The target is a MobA-like NTP transferase domain-containing protein from Anaerocolumna: MKTVGLIVESEPLLFYKNATVIENFIHILKKAEVNLIVVVLGSHKKQIESLFNNKKVITIYNPGTTGSDLMSNVREGLRKILYIQNGEQKDELPYEALFILPGDRSTVTPSVLVKEQLLMKYCDAKILFPTLQGKKKYPPLIRFNILQDICDYNGGDGLEGALAQFEEETVYMEVCD

The starting binder is an antibody Fv: VH: QVQLVQSGAEVKKPGSSVKVSCKASGGTFSDSLYSWVRQAPGQGLEWMGWIIPANSLKNYAQKFQGRVIITADESSNTAYMELNSLKSEDTAVYYCAKPPPRTPGSRRSRPGLASLIWGQGTMVTVSS VL: DIVLTQTPLSLPVSLGDQASISCRSSQSVLHSSRNSYFHWYLQKPGQSPKLLIYKVSNRFSGVPDRFSGSGSGTDFTLKISRVEAEDLGVYFCSQVSRYYTITFGAGTKLELK

The two are predicted to dock like this:
């Protein structure tokens, strides 16, 4: 399964904490064999970009966002990813699914990400969401064919509302510690 | 052609354990999902759990949680189901089953887990 | 866990009759666009179950068009327009939960009067 990891800076004023979290997420995504990593930054682009001097890591600067920055950053990341997918050579396999990793709420291990990718091969779900003791845990794995619908969502409940549009097409994967 | 060959019938005493094997031939073992289903004499089907051997990803039915252990051995292409603390009500035929190989890129509605290739079944009798 | 309740548990028929089997889920089943993950199987004596209908209404390869499935949400129905001798046996409904767990109904025995 060819996948993308979308890391989203959720609190721009916490630059140094965010940089450490983003570096760790990049490392974990690479260990889970995620094929493309996209990082959306609200501020401090130059300082953070210097930390990610790797191939297959793309940084996006989303300056001047208003209100809730999380959903604006998700939209910009998704627009870039959809542009990349539409511009790919016909002899390249398309990306099939995407992880969304907000910096402030994602608890990731390579093992969980690998398990999400394996289970997604066997189900027709639009979203695969890990759970711990019945509670949702980021990051979910999301099929590419709904990314435009997520991007177009304008509700005040942001990313949670965008994902909730597909609740009846969501499969849960209970994780153990 | 994928075939699933199970271990032979077993007679067990209450309180003991049984481990049923399911050897797969044909297809890819590690990327496949293997389910265990049992059927007591004259009764319906009970799903026990499944495993994907590639990362030992498992899911168990709540009824069997704590008593069932589903494992896989990639070197022998064999899935296993172990049921502990046997009771007389555990007397049943135990089946392994898997979906057929998927066709990449197909746009047709697919059966997924609905379409199963079944092993021949293993009768486990629990009596004192 | 989701519970599937089949009715009736026994369905005596004459050949050529219509037959209808109901299955009710305790919770909404997993849905993918236009299909719930709800399935029907036939088990003949001494055989493993055979898939008849998958994702509510899709006939599996080789299943005659006298079999049809319908339903949504929690209520699902299997119909046989004209029962033939080869249709006798035990019918099971099945579903896949949002946690990708599987449940079967208790079965409906289709038998001659």
């Amino acid at each position: 399964m060819k996948t993308v990891g979308l890391i989203v800076e959720s609190e721009p004023l916490l630059f140094y904490k965010n940089a450490t979290v983003i570096e760790n997420f990049i490392h974990i995504l690479k260990k889970a064999e995620v094929n493309l990593i996209v990082v959306v930054l609200g501020s401090h682009k130059k300082q953070i970009e210097s930390l990610f001097n790797n191939k297959k890591v793309i940084t996006i600067y989303n300056p001047g966002t208003t209100g809730s920055d999380l959903m604006s950053n998700v939209r910009e990341g998704l627009r870039k990813i959809l542009y990349i997918q539409n511009g790919e050579q016909k002899d390249e396999l398309p990306y099939e699914a995407l992880f969304i990793l907000p910096g402030d709420r994602s608890t990731v291990t390579p093992s969980v990400l690998v398990k999400e990718q394996l289970l997604m091969k066997y189900c027709d779900a639009k979203i695969l969401f890990p759970t711990l003791q019945g509670k949702k845990k980021y990051p979910p794995l999301i099929r590419f064919n709904i990314l435009q619908d997520i991007c177009d969502y304008n509700g005040g409940d942001g990313l949670e509302g965008a994902l909730a549009q597909f609740e009846e097409e969501t499969v849960y994967m209970e994780v153990c510690d | 052609q994928v075939q699933l060959v199970q271990s032979g019938a077993e007679v067990k005493k209450p309180g003991s354990s049984v481990k049923v094997s399911c050897k797969a031939s044909g297809g890819t073992f590690s990327d496949s999902l293997y389910s265990w289903v049992r059927q007591a004499p004259g009764q319906g089907l009970e799903w026990m759990g499944w495993i994907i051997p590639a990362n030992s990803l498992k899911n168990y039915a709540q009824k069997f949680q704590g008593r069932v252990i589903i494992t896989a051995d990639e070197s022998s292409n064999t899935a296993y189901m172990e049921l502990n603390s046997l009771k007389s009500e555990d007397t049943a035929v135990y089946y392994c089953a898997k979906p057929p190989p998927r066709t990449p890129g197909s746009r047709r509605s697919r059966p997924g887990l609905a379409s199963l290739i079944w092993g021949q079944g293993t009768m486990v009798t629990v009596s004192s | 866990d989701i519970v599937l309740t089949q009715t009736p548990l026994s369905l005596p028929v004459s050949l050529g009759d219509q037959a209808s089997i109901s299955c009710r889920s305790s919770q909404s089943v997993l849905h993918s666009s236009r299909n719930s993950y709800f399935h029907w199987y036939l088990q003949k004596p001494g055989q493993s179950p055979k898939l008849l209908i998958y994702k509510v209404s899709n006939r599996f390869s080789g299943v005659p068009d006298r079999f049809s499935g319908s339903g949504s949400g929690t209520d699902f129905t299997l119909k046989i327009s004209r029962v033939e001798a080869e249709d006798l046996g035990v019918y099971f409904c099945s579903q896949v939960s949002r946690y990708y767990t599987i449940t079967f109904g208790a079965g409906t025995k289709l038998e001659l009067k």

The site spans a target helix bearing K115, L118, L119, K121 and Y122, the following loop around D124, and an acidic loop (E167 to E169) that leads into a strand containing V171 and Y172. The heavy chain mainly covers the helix, while the light chain reaches the loops and strand. Binder residues carry the prefix H: or L:, target residues carry none, and numbering is sequential along each chain. All structures and outcomes are computed, and none has been confirmed by experiment.

The first variant combines L:R98N and L:Y99M in CDR-L3 and comes out far behind the starting design in the prediction. Originally, both residues rest against Y172, and L:R98 forms a salt bridge with E167. The variant has no reliable pose, so the loss of a charge and an aromatic ring is only a plausible explanation.

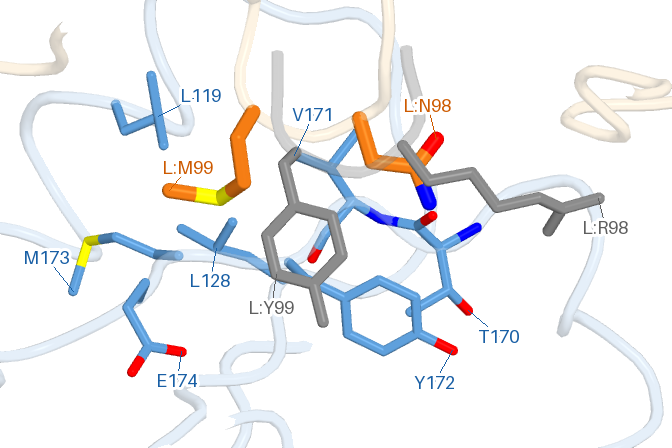
L:R98N and L:Y99M are overlaid on the earlier pose near V171 and Y172, with old side chains gray, new ones orange and target residues blue. Dashes in these pictures mark polar contacts in a single prediction; only those that persist from model to model count as bonds in the text.

In CDR-H1, H:S32N with H:L33R is expected to reduce affinity sharply. Both original residues engage Y122, H:S32 through a backbone hydrogen bond and H:L33 through packing. Arginine may be a poor substitute for leucine against this ring, although the variant cannot be placed with confidence.

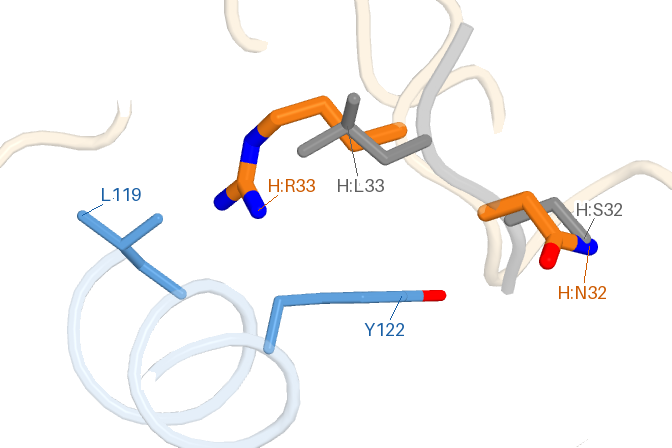
H:S32N and H:L33R are superimposed on the earlier pose beside L119 and Y122.

The CDR-L1 pair L:S32R and L:S33D falls far behind in the prediction. The two serines only graze E169, and the charged replacements yield no dependable pose. Such slight contacts do not explain so large a loss.

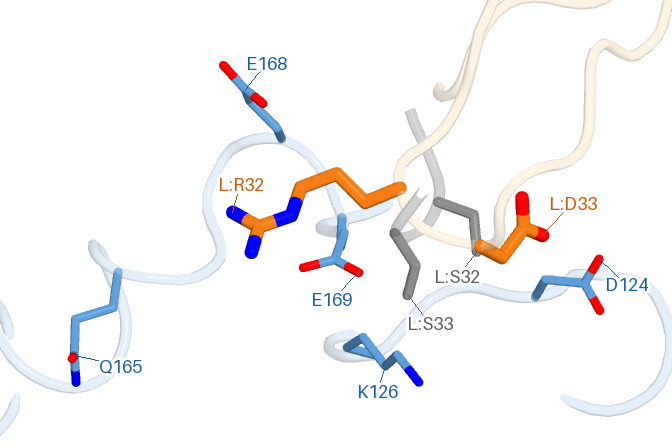
L:S32R and L:S33D appear with D124, E168 and E169.

Combining H:N55D in CDR-H2 with L:Y99L greatly reduces expected affinity. H:N55 lies against V114 and K115, and L:Y99 against Y172, but their replacements cannot be reliably located. The ring at L:99 is again removed, though its effect cannot be separated from that of the accompanying change.

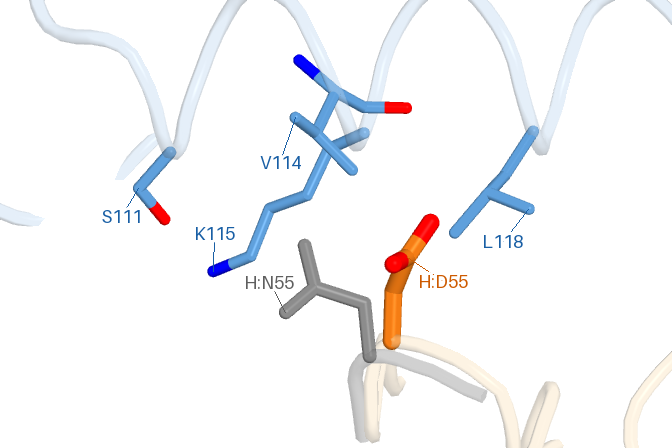
H:N55D is laid onto the earlier pose near S111, V114 and K115.

With H:S32R and H:I52L, the design comes out far behind in the prediction. H:S32 and the CDR-H2 residue H:I52 both meet Y122 in the starting complex. A longer or differently branched side chain might disturb that fit, but the new pose is too uncertain to tell.

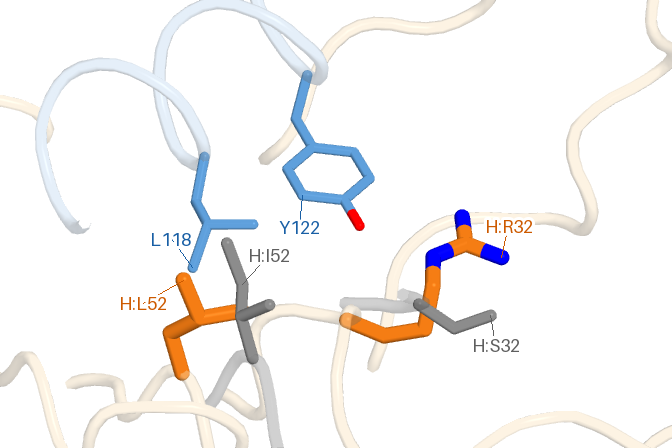
H:S32R and H:I52L are shown with L118 and Y122.

A variant carrying H:S32D and H:L33T is expected to lose much affinity. No trustworthy arrangement replaces the original contacts with Y122. Threonine offers less nonpolar surface than leucine, and aspartate is costly to shield from water, so either could contribute.

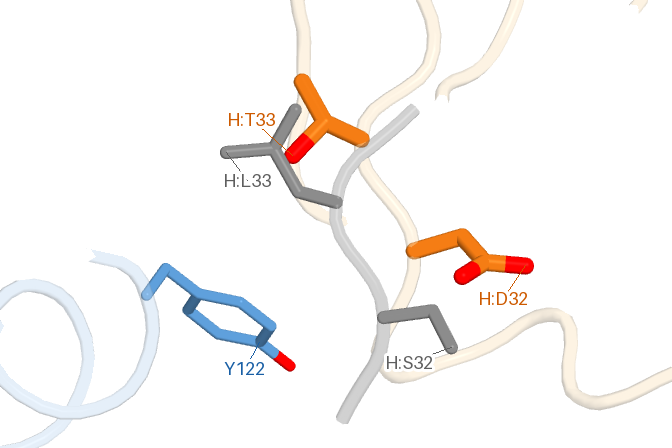
H:S32D and H:L33T are drawn beside Y122.

H:L33E together with H:I52V also lands far behind in the prediction. Of two hydrophobic side chains touching Y122, one becomes charged and the other shorter. The pose is unresolved, but the result is consistent with this tyrosine preferring close, nonpolar neighbours.

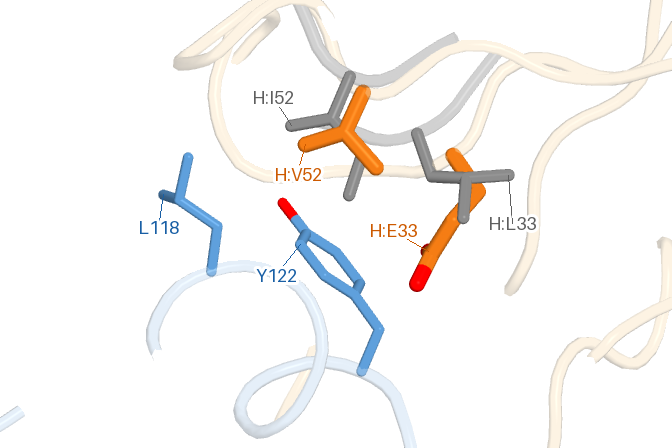
H:L33E and H:I52V are overlaid on the earlier pose near L118 and Y122.

The single change H:D31E in CDR-H1 is expected to enhance affinity. Glutamate keeps the backbone hydrogen bond to Y122 and adds packing against L118 and a salt bridge with K121. Its extra methylene probably lets the same negative charge reach the lysine. This variant becomes the running best.

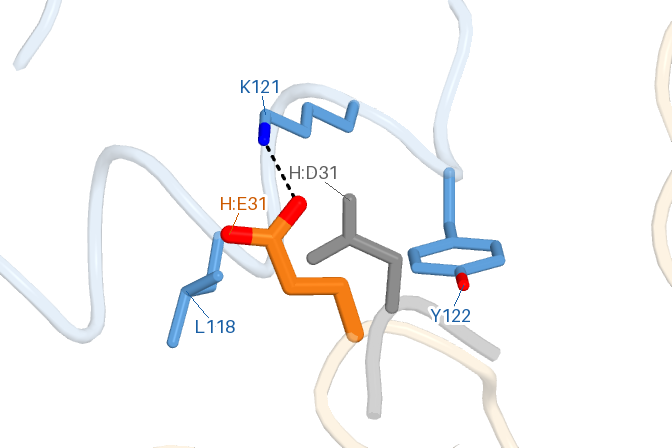
H:D31E is shown with L118, K121 and Y122.

Pairing the reversal H:E31D with H:I52W puts the design far behind the running best in the prediction. The glutamate that reaches L118 and K121 is gone, and no credible pose remains. Because the starting design accommodates aspartate, crowding by the tryptophan is a likely additional cause.

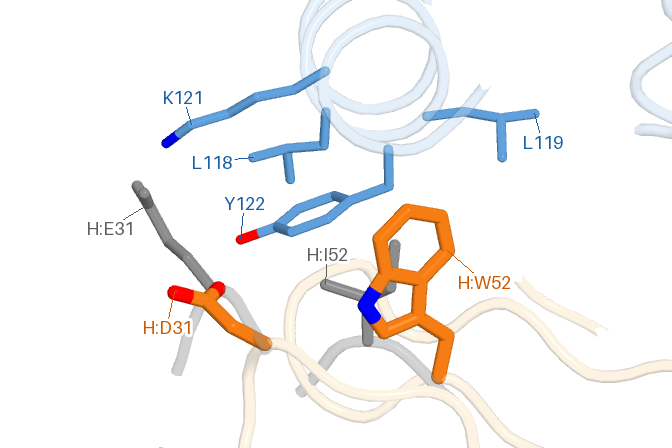
H:E31D and H:I52W appear with L118, L119, K121 and Y122.

L:Y100D in CDR-L3 brings a large drop in expected affinity. In the starting complex, this tyrosine contacts L119, Y122, C123 and V171 and hydrogen-bonds to the Y122 backbone, linking helix and strand. A short, charged aspartate presumably cannot fill that largely nonpolar space, and the variant has no well-defined placement.

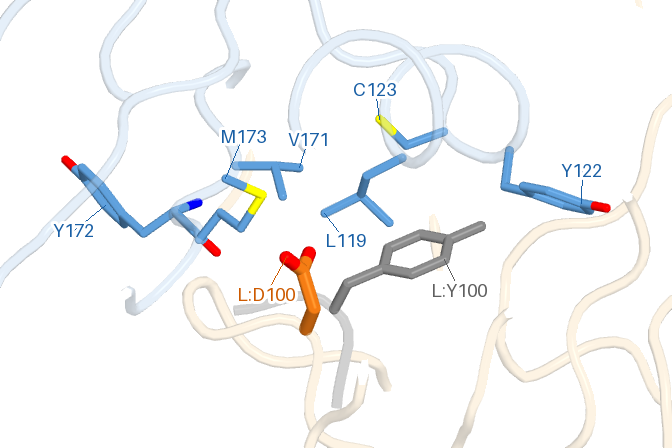
L:Y100D is superimposed on the earlier pose among L119, Y122, C123 and V171.

On its own, L:R98Y comes out behind in the prediction. Tyrosine preserves the packing and backbone hydrogen bond with Y172 but gives up the salt bridges that arginine makes with E167 and E168 in the running best. Elsewhere, L:L30 and L:S33 lose contacts while L:Y37 and L:K55 gain them. The gains apparently do not make up for the looser hold on the acidic loop.

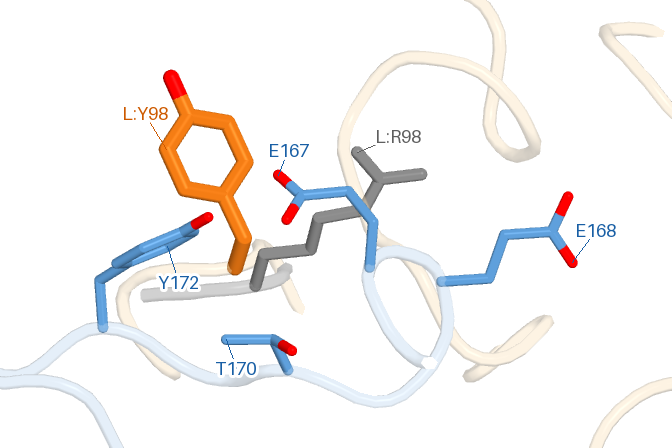
L:R98Y is drawn with E167, E168 and Y172.

H:N55T with L:R98K is expected to reduce affinity. Threonine stays against K115 but lacks the hydrogen bond that asparagine now makes to the S111 backbone, and lysine retains E167 and Y172 but not the salt bridge with E168. Contacts from H:L33 and H:I52 to Y122, and from H:R102 to K121, also disappear. The cost cannot be assigned to either change alone.

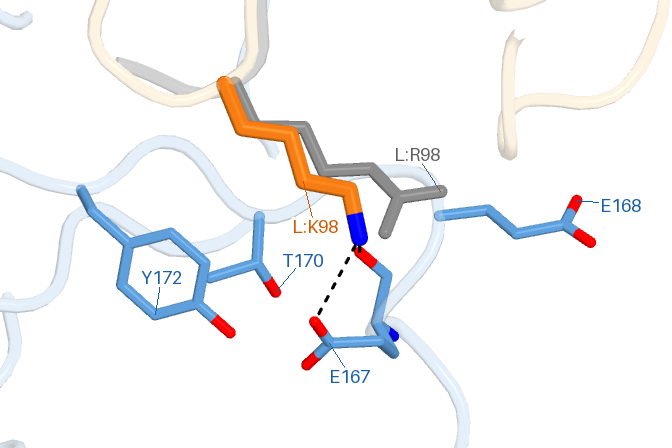
L:R98K is shown near E167, E168 and Y172.

The CDR-L1 change L:L30I leaves the prediction essentially level. Leucine touches V171, whereas isoleucine makes no consistent contact, and the backbone hydrogen bond between L:S33 and E169 is lost. These interactions seem dispensable, and the running best stays as it is.

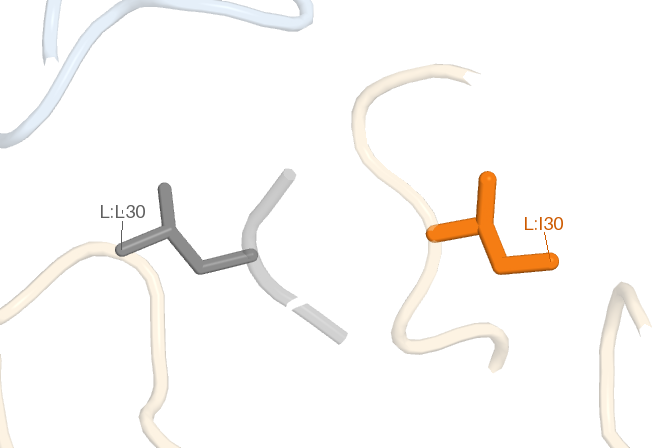
L:L30I is shown with the old binder laid onto the new pose and no target residue close enough to draw.

Introducing H:L113F in CDR-H3 and L:Y37W in CDR-L1 moves the design ahead in the prediction. Tryptophan trades the tyrosine's hydrogen bonds with D124 for packing against A125 and V171, a nonpolar patch that plausibly suits the larger ring. Neither residue at H:113 steadily touches the target, yet its loop adjusts: H:P101 meets Y122, and H:R102 gains a salt bridge with D124 and now bonds to K121 backbone to backbone. The L:L30 and L:S33 contacts are lost. The changes are not tested separately, and both enter the running best.

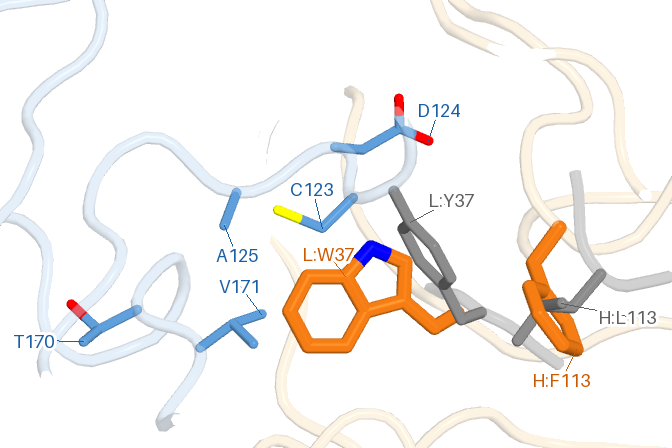
L:Y37W and H:L113F appear with D124, A125 and V171.

The combination of H:N55E and L:R98S is expected to enhance affinity. Glutamate keeps the contact with K115, adds packing against S111 and V114, and hydrogen-bonds to S111. Serine surrenders the E167 salt bridge but preserves the packing and backbone bond with Y172. Meanwhile L:R34 gains contacts with E168 and the T170 backbone, and H:P104 leaves E96. The smaller residue at L:98 may let L:R34 take over at the acidic loop, although the gain could equally come from H:E55. Both changes are carried forward.

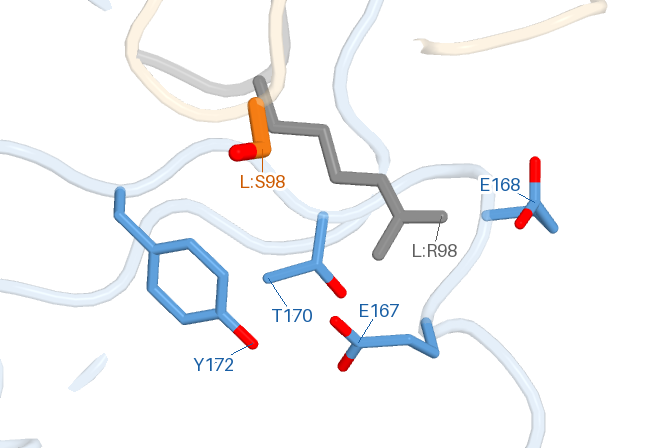
L:R98S is drawn beside E167, E168, T170 and Y172.

H:G105W in CDR-H3 with L:Y99W trails the running best by a wide margin in the prediction. Beforehand, H:G105 only brushes E96, while L:Y99 hydrogen-bonds to T131 and lies against T131, Y172 and E174. In the variant the binder shifts: L:W99 meets K115 and L119, H:W105 makes a backbone hydrogen bond with N145, and H:E55 moves to K121 and Y122 as H:E31 loses its hold on the helix. One or both bulky rings may be incompatible with the earlier pose.

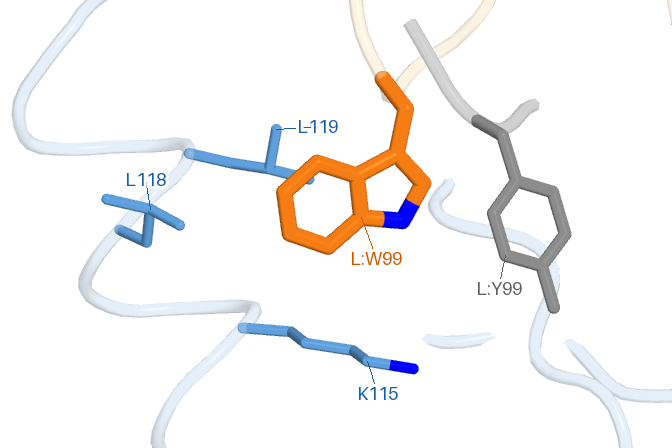
L:Y99W is shown near K115, L118 and L119, with the old binder laid onto the new pose.

A large reduction in affinity is expected from H:S109P in CDR-H3 with L:H31N in CDR-L1. Serine and proline alike only skim D124, and asparagine gains a contact with E168 where the histidine now has no stable partner. The pose shifts, however, and despite new packing on L119, C123 and V171, H:L57 leaves M173 and L:R34 loses E168 and T170. Proline may constrain its loop unfavorably, but either change could be responsible.

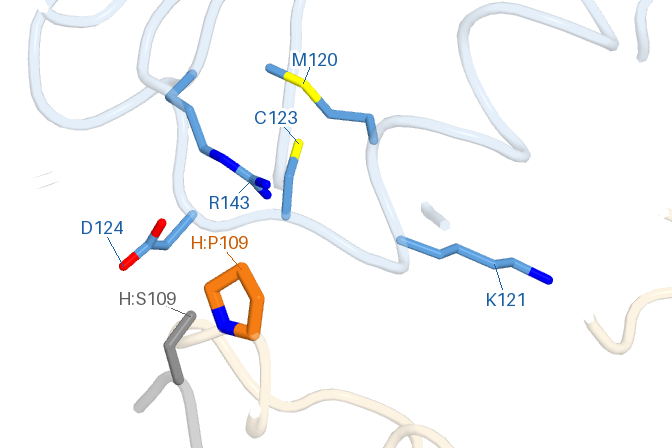
H:S109P is shown near K121, D124 and R143, with the old binder laid onto the new pose.

The best design overall carries H:D31E, H:N55E, H:L113F, L:Y37W and L:R98S. It comes out far ahead of the start in the prediction and has a confidently modelled interface.

Its sequence is: VH: QVQLVQSGAEVKKPGSSVKVSCKASGGTFSESLYSWVRQAPGQGLEWMGWIIPAESLKNYAQKFQGRVIITADESSNTAYMELNSLKSEDTAVYYCAKPPPRTPGSRRSRPGFASLIWGQGTMVTVSS VL: DIVLTQTPLSLPVSLGDQASISCRSSQSVLHSSRNSWFHWYLQKPGQSPKLLIYKVSNRFSGVPDRFSGSGSGTDFTLKISRVEAEDLGVYFCSQVSSYYTITFGAGTKLELK

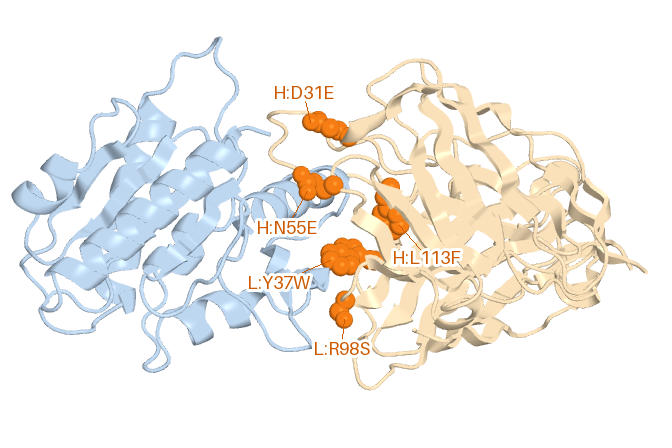
The whole final complex shows the target in pale blue and the binder in pale orange, with side chains that differ from the start as orange spheres.

Against this target, the predictions favor a hydrophobic cover for the helix, with H:L33, H:P99 and H:P101 around Y122, H:I52 and H:A54 on L118, and H:W50 and L:Y100 on L119. They favor glutamate at H:31, long enough to reach K121. On the evidence of paired changes, they also favor glutamate at H:55 near S111 and K115, and tryptophan at L:37 over A125 and V171.

Along the strand, the preferred arrangement keeps tyrosine at L:99 and a backbone hydrogen bond from L:98 to Y172. Serine suffices there in a design where L:R34 supplies the positive charge for E167, while L:K55 pairs with D124. Aspartate at L:100 is the clearest single change to avoid, and tyrosine at L:98 is also disfavored. Altering H:S32 or H:I52, making H:33 polar, replacing L:Y99, charging L:32 and L:33, or placing tryptophan at H:105 or proline at H:109 each accompanies a large predicted loss, though always alongside a second change.